# A helical minibinder against an ArsR/SmtB family regulator

A protein surface that mixes hydrocarbon with charge poses a double problem: a binder has to match the shape of the nonpolar parts while leaving each charged group either water or a polar partner. The target here, a metalloregulator of the ArsR/SmtB transcription factor family from Pseudomonadota, offered such a surface, with leucine-rich helices, scattered basic side chains and an acidic loop.

Target sequence: MDEIRAIVALSALSQATRLQTFKLLVAREPDGVPAGELARLIGVPQNTMSAHLSILANAGLAAGERHSRSIIYRADLSRLREVVLFLLKDCCGGRADICAPLIADLTP

Starting binder sequence: SSEIVRLLRRALRLFDEADKLRRRLRESRGMSDEEKKRIKEQYRFVLQVLIDIILDILEAIKRRAASSSSSSS

Here is the predicted structure of the unmutated complex.
């Protein structure tokens, strides 16, 4: 896991609709949710939901599986685990304190 | 900071707990339907708490970045 991929994953969750969608997928684990149902439950047009799901999938946070004439989406939490591990190793090597230069730049 | 490190460590423990619950659901031979339902509910609850912790981490990182860029002149 490198810094760019960690930023991509976190950025995917930084938009309100995508965050709502991801939380809904998590609430339906391990069953998943059809893409059309996601659009209906979230309250957005299907093409808008498709775009958000594509962004989540590219970030590794969701996966779609075709079932007959629909795609069932499920949350994929393994990428988030990798992000958390990256942040912890980068910040302080799993020890006392202080994330990397990002945090240190706040200290004169 | 110690806050961000504490949140990161808690998130990792929740990932581990979630993995254990998912494995129990997959290896549920001999388990009653009521027990499977209870484990599924625990799994979903752990995942919900985990997402909240990740959002707290993101907010904490954003706050420190904003404090750095908004330093007084």
């Amino acid at each position: 896991m490198d810094e760019i991929r960690a930023i991509v994953a976190l950025s995917a969750l930084s938009q309100a609709t995508r965050l709502q969608t991801f939380k809904l997928l998590v609430a339906r684990e391990p069953d998943g949710v059809p893409a059309g149902e996601l659009a209906r439950l979230i309250g957005v047009p299907q093409n808008t939901m498709s775009a958000h799901l594509s962004i989540l999938a590219n970030a590794g946070l969701a996966a779609g599986e075709r079932h007959s004439r629909s795609i069932i989406y499920r949350a994929d939490l393994s990428r988030l685990r990798e992000v958390v591990l990256f942040l912890l190793k980068d910040c302080c090597g799993g020890r006392a304190d202080i994330c990397a230069p990002l945090i240190a730049d706040l200290t004169p | 900071s110690s806050e961000i490190v504490r949140l990161l460590r808690r998130a990792l423990r929740l990932f581990d707990e979630a993995d254990k619950l998912r494995r129990r659901l997959r290896e549920s031979r001999g388990m009653s339907d009521e027990e499977k339902k209870r484990i599924k509910e625990q799994y979903r609850f752990v995942l919900q708490v985990l997402i909240d912790i990740i959002l707290d981490i993101l907010e904490a990182i954003k706050r420190r970045a904003a404090s750095s860029s908004s330093s007084s002149s």

The 73-residue binder met the target with two helices. Each round made one or two replacements in the running best. Every structure and outcome described here reflects how a prediction model saw the interface, and none was measured in a laboratory.

## The nonpolar patch around target Val84 and its borders

Round 1 introduced L8F/I61L. Binder Leu8, on the first helix, had rested against target Val84, Leu87 and Leu88, while Ile61, on the second, only grazed target Leu87. The predicted effect was positive, and this variant became the running best. Phe8 kept the old partners and added target Cys91, and Leu61 met target Leu87, Cys91 and Ile103. The binder also shifted, drawing its Ala11 and Leu12 away from target Val84 and its Phe15 away from target Leu77. Fuller coverage around Cys91 probably helped, although neither replacement could be credited alone.

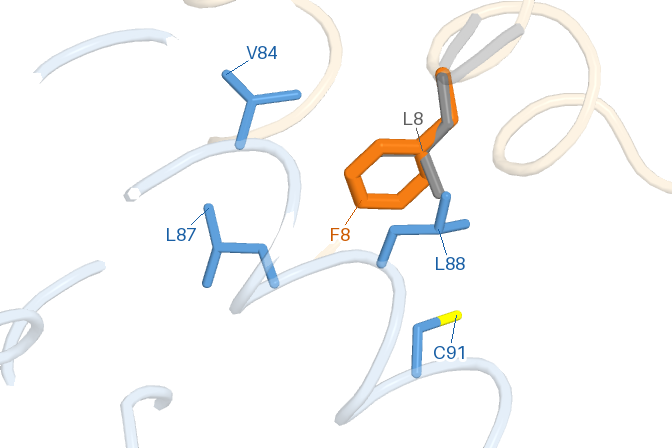
L8F beside target Val84, Leu87, Leu88 and Cys91, with the old binder laid onto the new pose, the old side chain gray, the new one orange and target residues blue. In every panel, a dashed line is a polar contact in that particular model; some don't hold up in repeat predictions, and the text doesn't count them.

In round 2, I4Y/L25R changed opposite ends of the first helix, where Ile4 had lightly brushed target Cys91 and Leu25 had done the same to target Pro30. The predicted effect was strongly negative. The binder could no longer be placed with confidence. Such marginal contacts did not explain so large a change, and either replacement could have caused it.

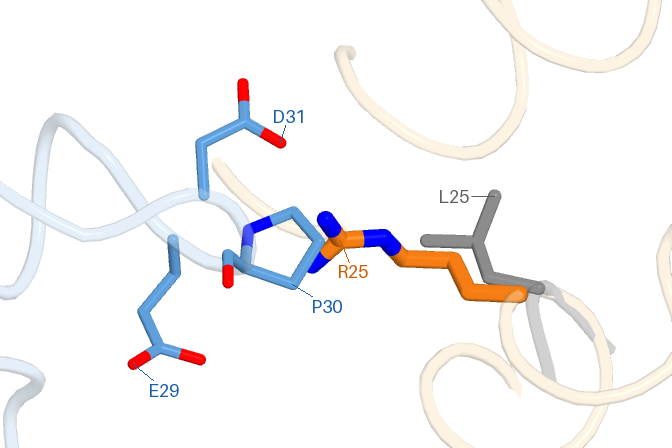
L25R near target Glu29, Pro30 and Asp31, with the variant laid onto the earlier pose.

Round 3 tested F15Y, adding a hydroxyl to a binder ring that lay against target Leu80, Arg81 and Val84. This had a large negative predicted effect, and no reliable binding arrangement emerged. A hydroxyl taken out of water needs a hydrogen-bond partner and some room, and this largely nonpolar site may have offered neither.

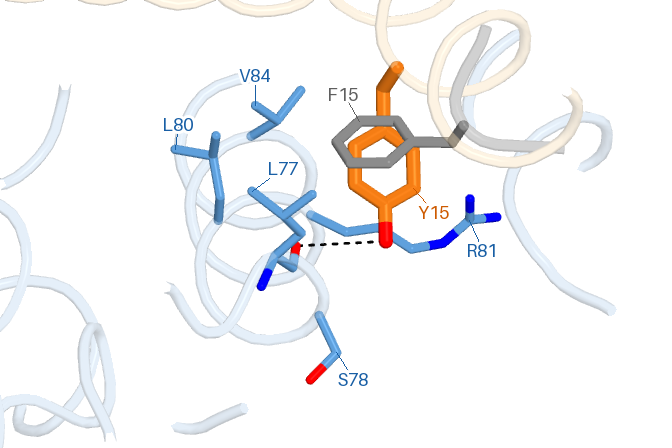
F15Y among target Leu77, Ser78, Leu80, Arg81 and Val84.

With F8T, round 4 put a small polar residue in place of the binder ring that spanned target Val84, Leu87, Leu88 and Cys91. The effect was predicted to be strongly negative. Thr8 reached only Val84 and Leu88. Binder Ile4 and Val5 picked up target Cys92 and binder Leu12 regained target Val84, while binder Tyr43 lost its packing against target Pro30. Threonine was probably too short to cover the patch, and the contacts gained nearby did not compensate.

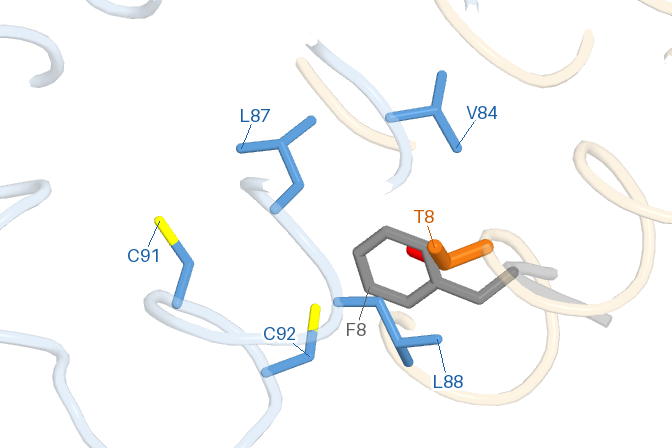
F8T with target Val84, Leu87, Leu88, Cys91 and Cys92.

Round 5 combined F15M/K40H. Binder Phe15 had adjoined target Leu80, Arg81 and Val84, and binder Lys40 had leaned on target Pro30 while forming a salt bridge with Asp31. Their joint predicted effect was strongly negative, leaving the binder's position uncertain. Methionine lacks a flat aromatic face, and histidine is shorter than lysine and mostly uncharged, so either could have weakened its part of the interface.

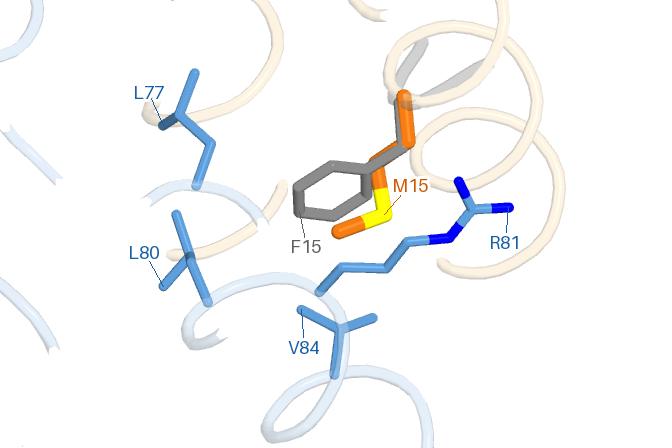
F15M near target Leu77, Leu80, Arg81 and Val84, with the variant laid onto the earlier pose.

## The second helix along target Leu19 to Val26

The replacements in round 6 were L55V/R64E. Binder Leu55 had touched target Leu19, and binder Arg64 had just reached target Cys91. A large negative effect was predicted, with no dependable model of the complex. Valine may have fallen short of Leu19, and its branching next to the backbone suits helices less well, but the charge reversal at position 64 could also have contributed.

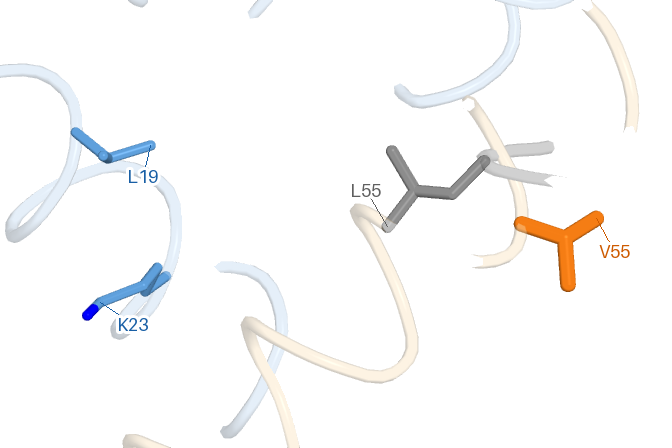
L55V beside target Leu19 and Lys23.

Round 7 made the single replacement I51M, where the binder's isoleucine had contacted target Lys23 and Val26. Here the predicted effect was positive, and Met51 joined Phe8 and Leu61 in the running best. The methionine lay against target Phe22 and Val26, while binder Leu55 took up the contact with target Lys23. A longer, unbranched side chain probably reached the aromatic ring more easily, and sulfur often sits favorably beside such rings.

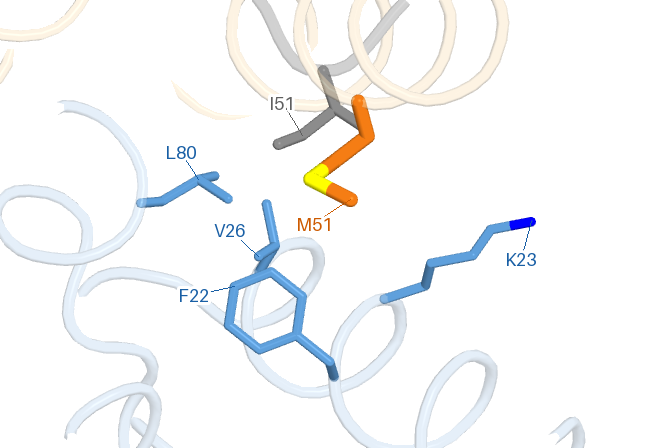
I51M among target Phe22, Lys23, Val26 and Leu80.

## The first helix and the polar rim

In round 8, A11I enlarged a binder residue that had only skimmed target Val84. The predicted effect proved strongly negative. Ile11 did settle against Val84, but binder Phe8 lost its contact with that same residue. The two side chains, about a helical turn apart, probably competed for space, which showed how one contact can come at the expense of another.

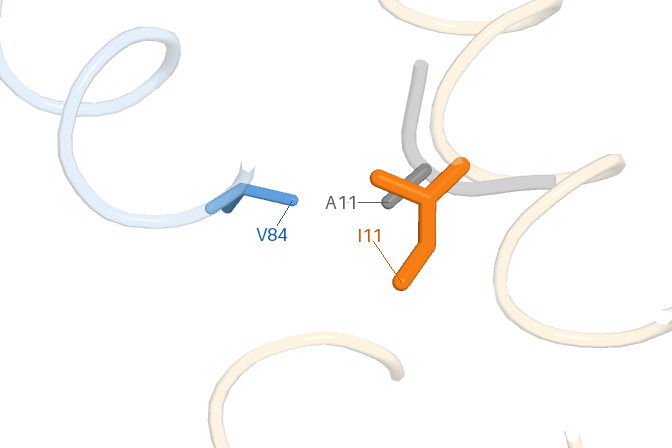
A11I next to target Val84.

Round 9 exchanged two charges for nonpolar groups through R9F/D16L. Binder Arg9 had lain along target Leu102 and paired with Asp105, and binder Asp16 had formed a salt bridge with target Arg81. The predicted effect was negative. Neither new side chain found a lasting partner, and binder Arg44 lost its hydrogen bond to the backbone of target Ala27. The cost may have come from leaving greasy groups exposed at a polar edge, and need not have come from the broken salt bridges themselves.

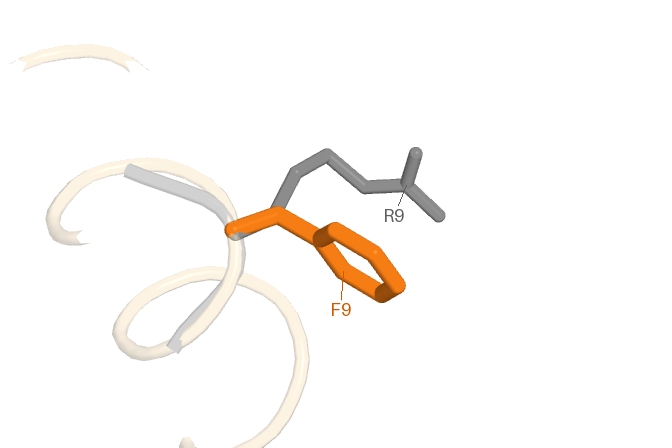
R9F, with the old binder laid onto the new pose and no target residue close enough to draw.

Round 10 applied F8T/E34G. Binder Phe8 had covered target Val84, Leu87, Leu88 and Cys91, whereas binder Glu34 had no regular contact with the target. For this pair the predicted effect was negative. Thr8 again reached only Val84 and Leu88, and Gly34 found no partner. Among other adjustments, binder Val5 gained target Leu88, binder Leu12 traded target Leu106 for Val84, and binder Arg9 left target Leu102. Losing the ring was the likeliest cause. The penalty was smaller than in round 4, but the running best had also changed, so glycine could not be credited with the difference.

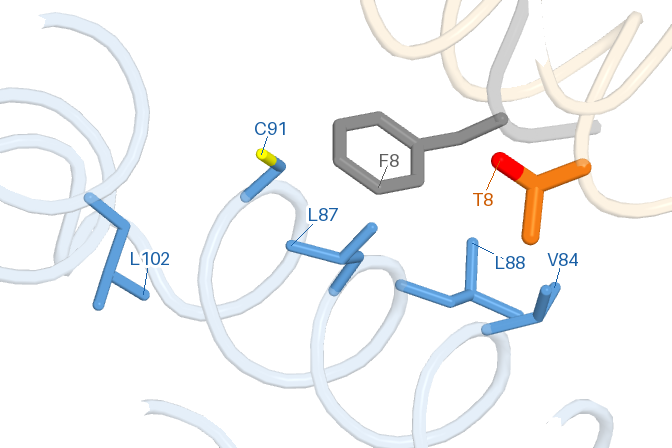
F8T with target Val84, Leu87, Leu88, Cys91 and Leu102.

R13N, in round 11, replaced a binder arginine that had no consistent target partner. The predicted effect was neutral, and the running best was kept. Asn13 also stayed clear of the target. Binder Arg9, Leu12 and Arg44 lost contacts with target Leu102, Leu106 and the Ala27 backbone, respectively, suggesting that those particular contacts mattered little.

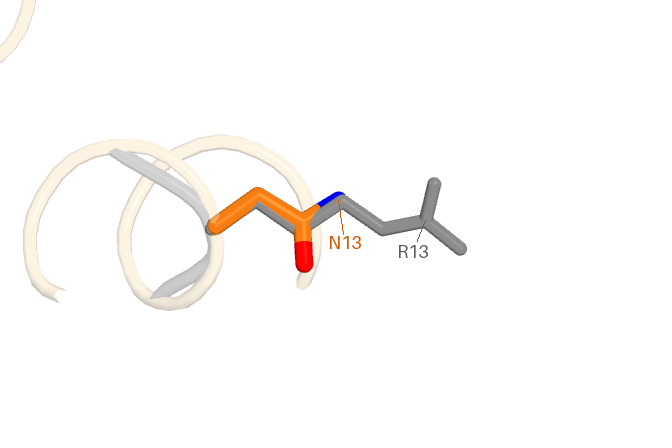
R13N, with the old binder laid onto the new pose and no target residue within drawing distance.

Round 12 used F15R to place a charge where the binder's ring had met target Leu80, Arg81 and Val84. The prediction showed a strongly negative effect and gave no trustworthy placement. Arginine would probably have been costly to bury among nonpolar groups, especially beside the like-charged Arg81. Together with the tyrosine and methionine variants, this pointed to a preference for a plain aromatic ring.

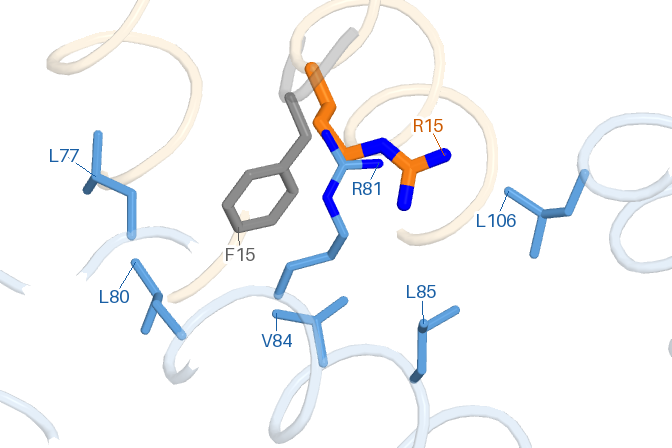
F15R near target Leu77, Leu80, Arg81, Val84, Leu85 and Leu106, with the variant laid onto the earlier pose.

In round 13, E41A trimmed a glutamate on the binder's second helix that had made no persistent target contact. Its predicted effect was negligible, and it was not carried forward. Ala41 made no such contact either, as expected for a helix-friendly residue at a position outside the interface.

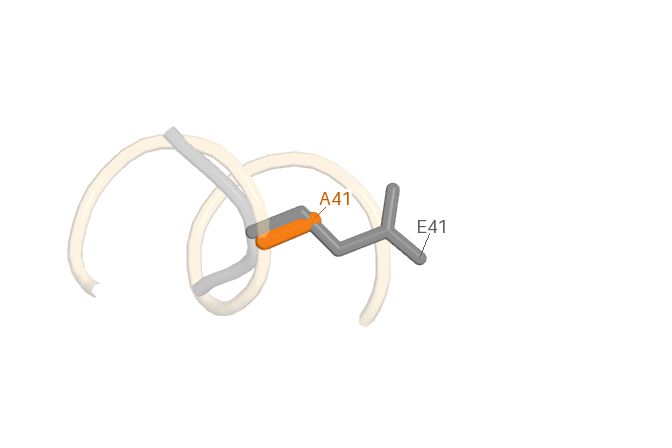
E41A, with no target residue near enough to be drawn.

Round 14 tested D19A at a binder aspartate that had formed a salt bridge with target Arg81. The predicted effect was essentially neutral, so the running best stood. Ala19 had no stable partner, and binder Asp16 also lost its bridge to Arg81, while binder Arg22 gained contact with target Pro30. Exposed salt bridges often yield little net benefit because water solvates the separated charges well, and that may have applied here.

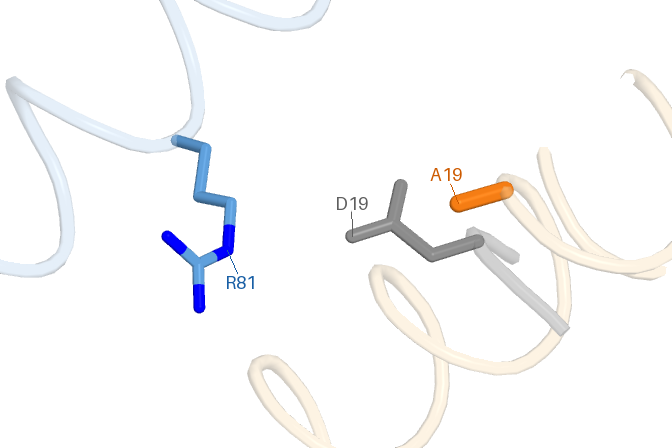
D19A opposite target Arg81.

Round 15 brought in I4L/R9K. In the running best, Ile4 touched target Cys91, and Arg9 engaged target Leu102 and Asp105. No appreciable effect was predicted, and neither replacement was kept. Leu4 and Lys9 both lacked steady target contacts, so these edge interactions appeared dispensable. That fitted the idea that round 9 had suffered from its added nonpolar groups more than from its lost ion pairs.

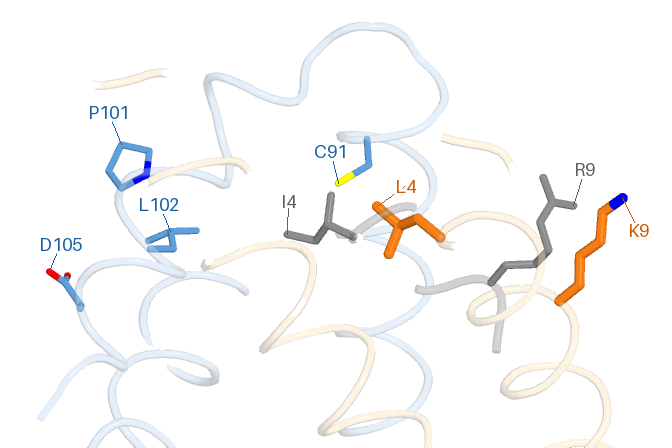
I4L/R9K with target Cys91, Pro101, Leu102 and Asp105.

## The second helix and the target's acidic loop

In round 16, I54L/L55I swapped neighboring isomers. Binder Ile54 had sat against target Leu80 and Val84, and binder Leu55 against target Leu19 and Lys23. The swap had a strongly negative predicted effect. Leu54 retained its partners, but Ile55 lost Leu19 and scarcely reached Lys23. As in round 6, a side chain branched at its beta carbon may have fitted position 55 poorly, although neither round changed that position alone.

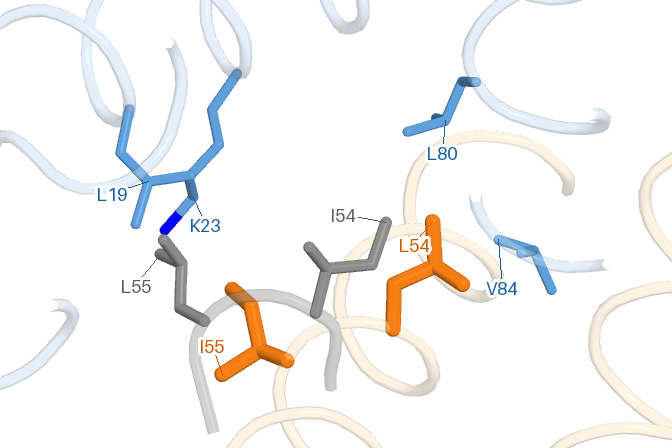
I54L/L55I beside target Leu19, Lys23, Leu80 and Val84.

Round 17 examined Y43K/I54V. Binder Tyr43 had hydrogen-bonded to target Glu29 and lain across Glu29 and Pro30, while binder Ile54 had contacted target Leu80 and Val84. The predicted effect was negative and large. Lys43 formed a salt bridge with Glu29 and a hydrogen bond to its backbone, and binder Arg22 also paired with Glu29. However, binder Lys40 lost target Pro30 and Asp31, binder Arg44 lost target Ala27, and Val54 hardly reached the residues its predecessor had touched. The new ion pairs apparently could not make up for looser packing, though the share of each replacement remained unknown.

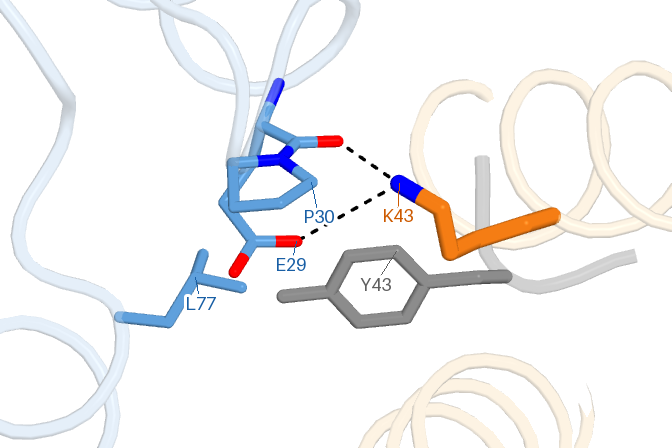
Y43K with target Glu29, Pro30 and Leu77.

Round 18 reversed a charge with R44E. Binder Arg44 had hydrogen-bonded to the backbone of target Ala27, Arg28 and Glu29, lain against the latter two, and formed a salt bridge with Asp31. The predicted effect was strongly negative, and no convincing arrangement of the complex remained. Glutamate cannot donate hydrogen bonds to backbone carbonyls, and it was probably repelled by target Glu29 and Asp31 as well.

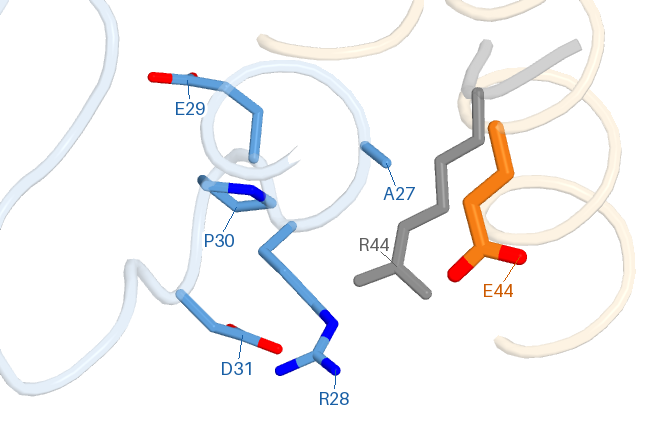
R44E beside target Ala27, Arg28, Glu29, Pro30 and Asp31.

## The interface as a whole

The best design overall came from round 7 and carried L8F/I51M/I61L. Relative to the start, the predicted effect was strongly positive, and the interface was modelled with confidence.

Final binder sequence: SSEIVRLFRRALRLFDEADKLRRRLRESRGMSDEEKKRIKEQYRFVLQVLMDIILDILEALKRRAASSSSSSS

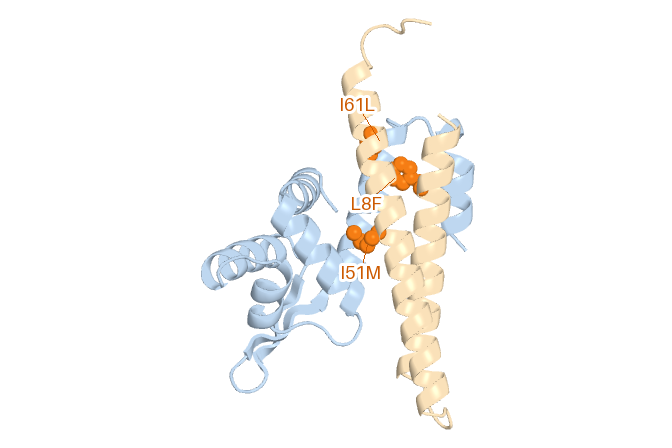
The whole final complex, with the target pale blue, the binder pale orange and the side chains changed by L8F/I51M/I61L as orange spheres.

The predictions favored a closely fitted nonpolar core. On the first helix, that meant a large hydrophobic ring at binder position 8 over target Val84, Leu87, Leu88 and Cys91, a small residue at 11 to leave it room, and phenylalanine at 15 against target Leu80, Arg81 and Val84. On the second helix, they favored flexible Met51 against target Phe22 and Val26. Binder Ile54, Leu55 and Leu61 also belonged to the preferred core, although the evidence for them came from paired replacements.

At the target's acidic loop, the predictions favored a positively charged hydrogen-bond donor, binder Arg44, probably supported by Lys40 and Tyr43. Binder positions 4, 9, 13, 19 and 41 each tolerated a mild replacement, and the salt bridges to target Arg81 and Asp105 seemed to add little. The changes to avoid, by these predictions, were a polar or charged group at 15, a small polar residue at 8, bulk at 11 and negative charge at 44, along with, less certainly, beta branching at 55 and greasy side chains on the polar rim.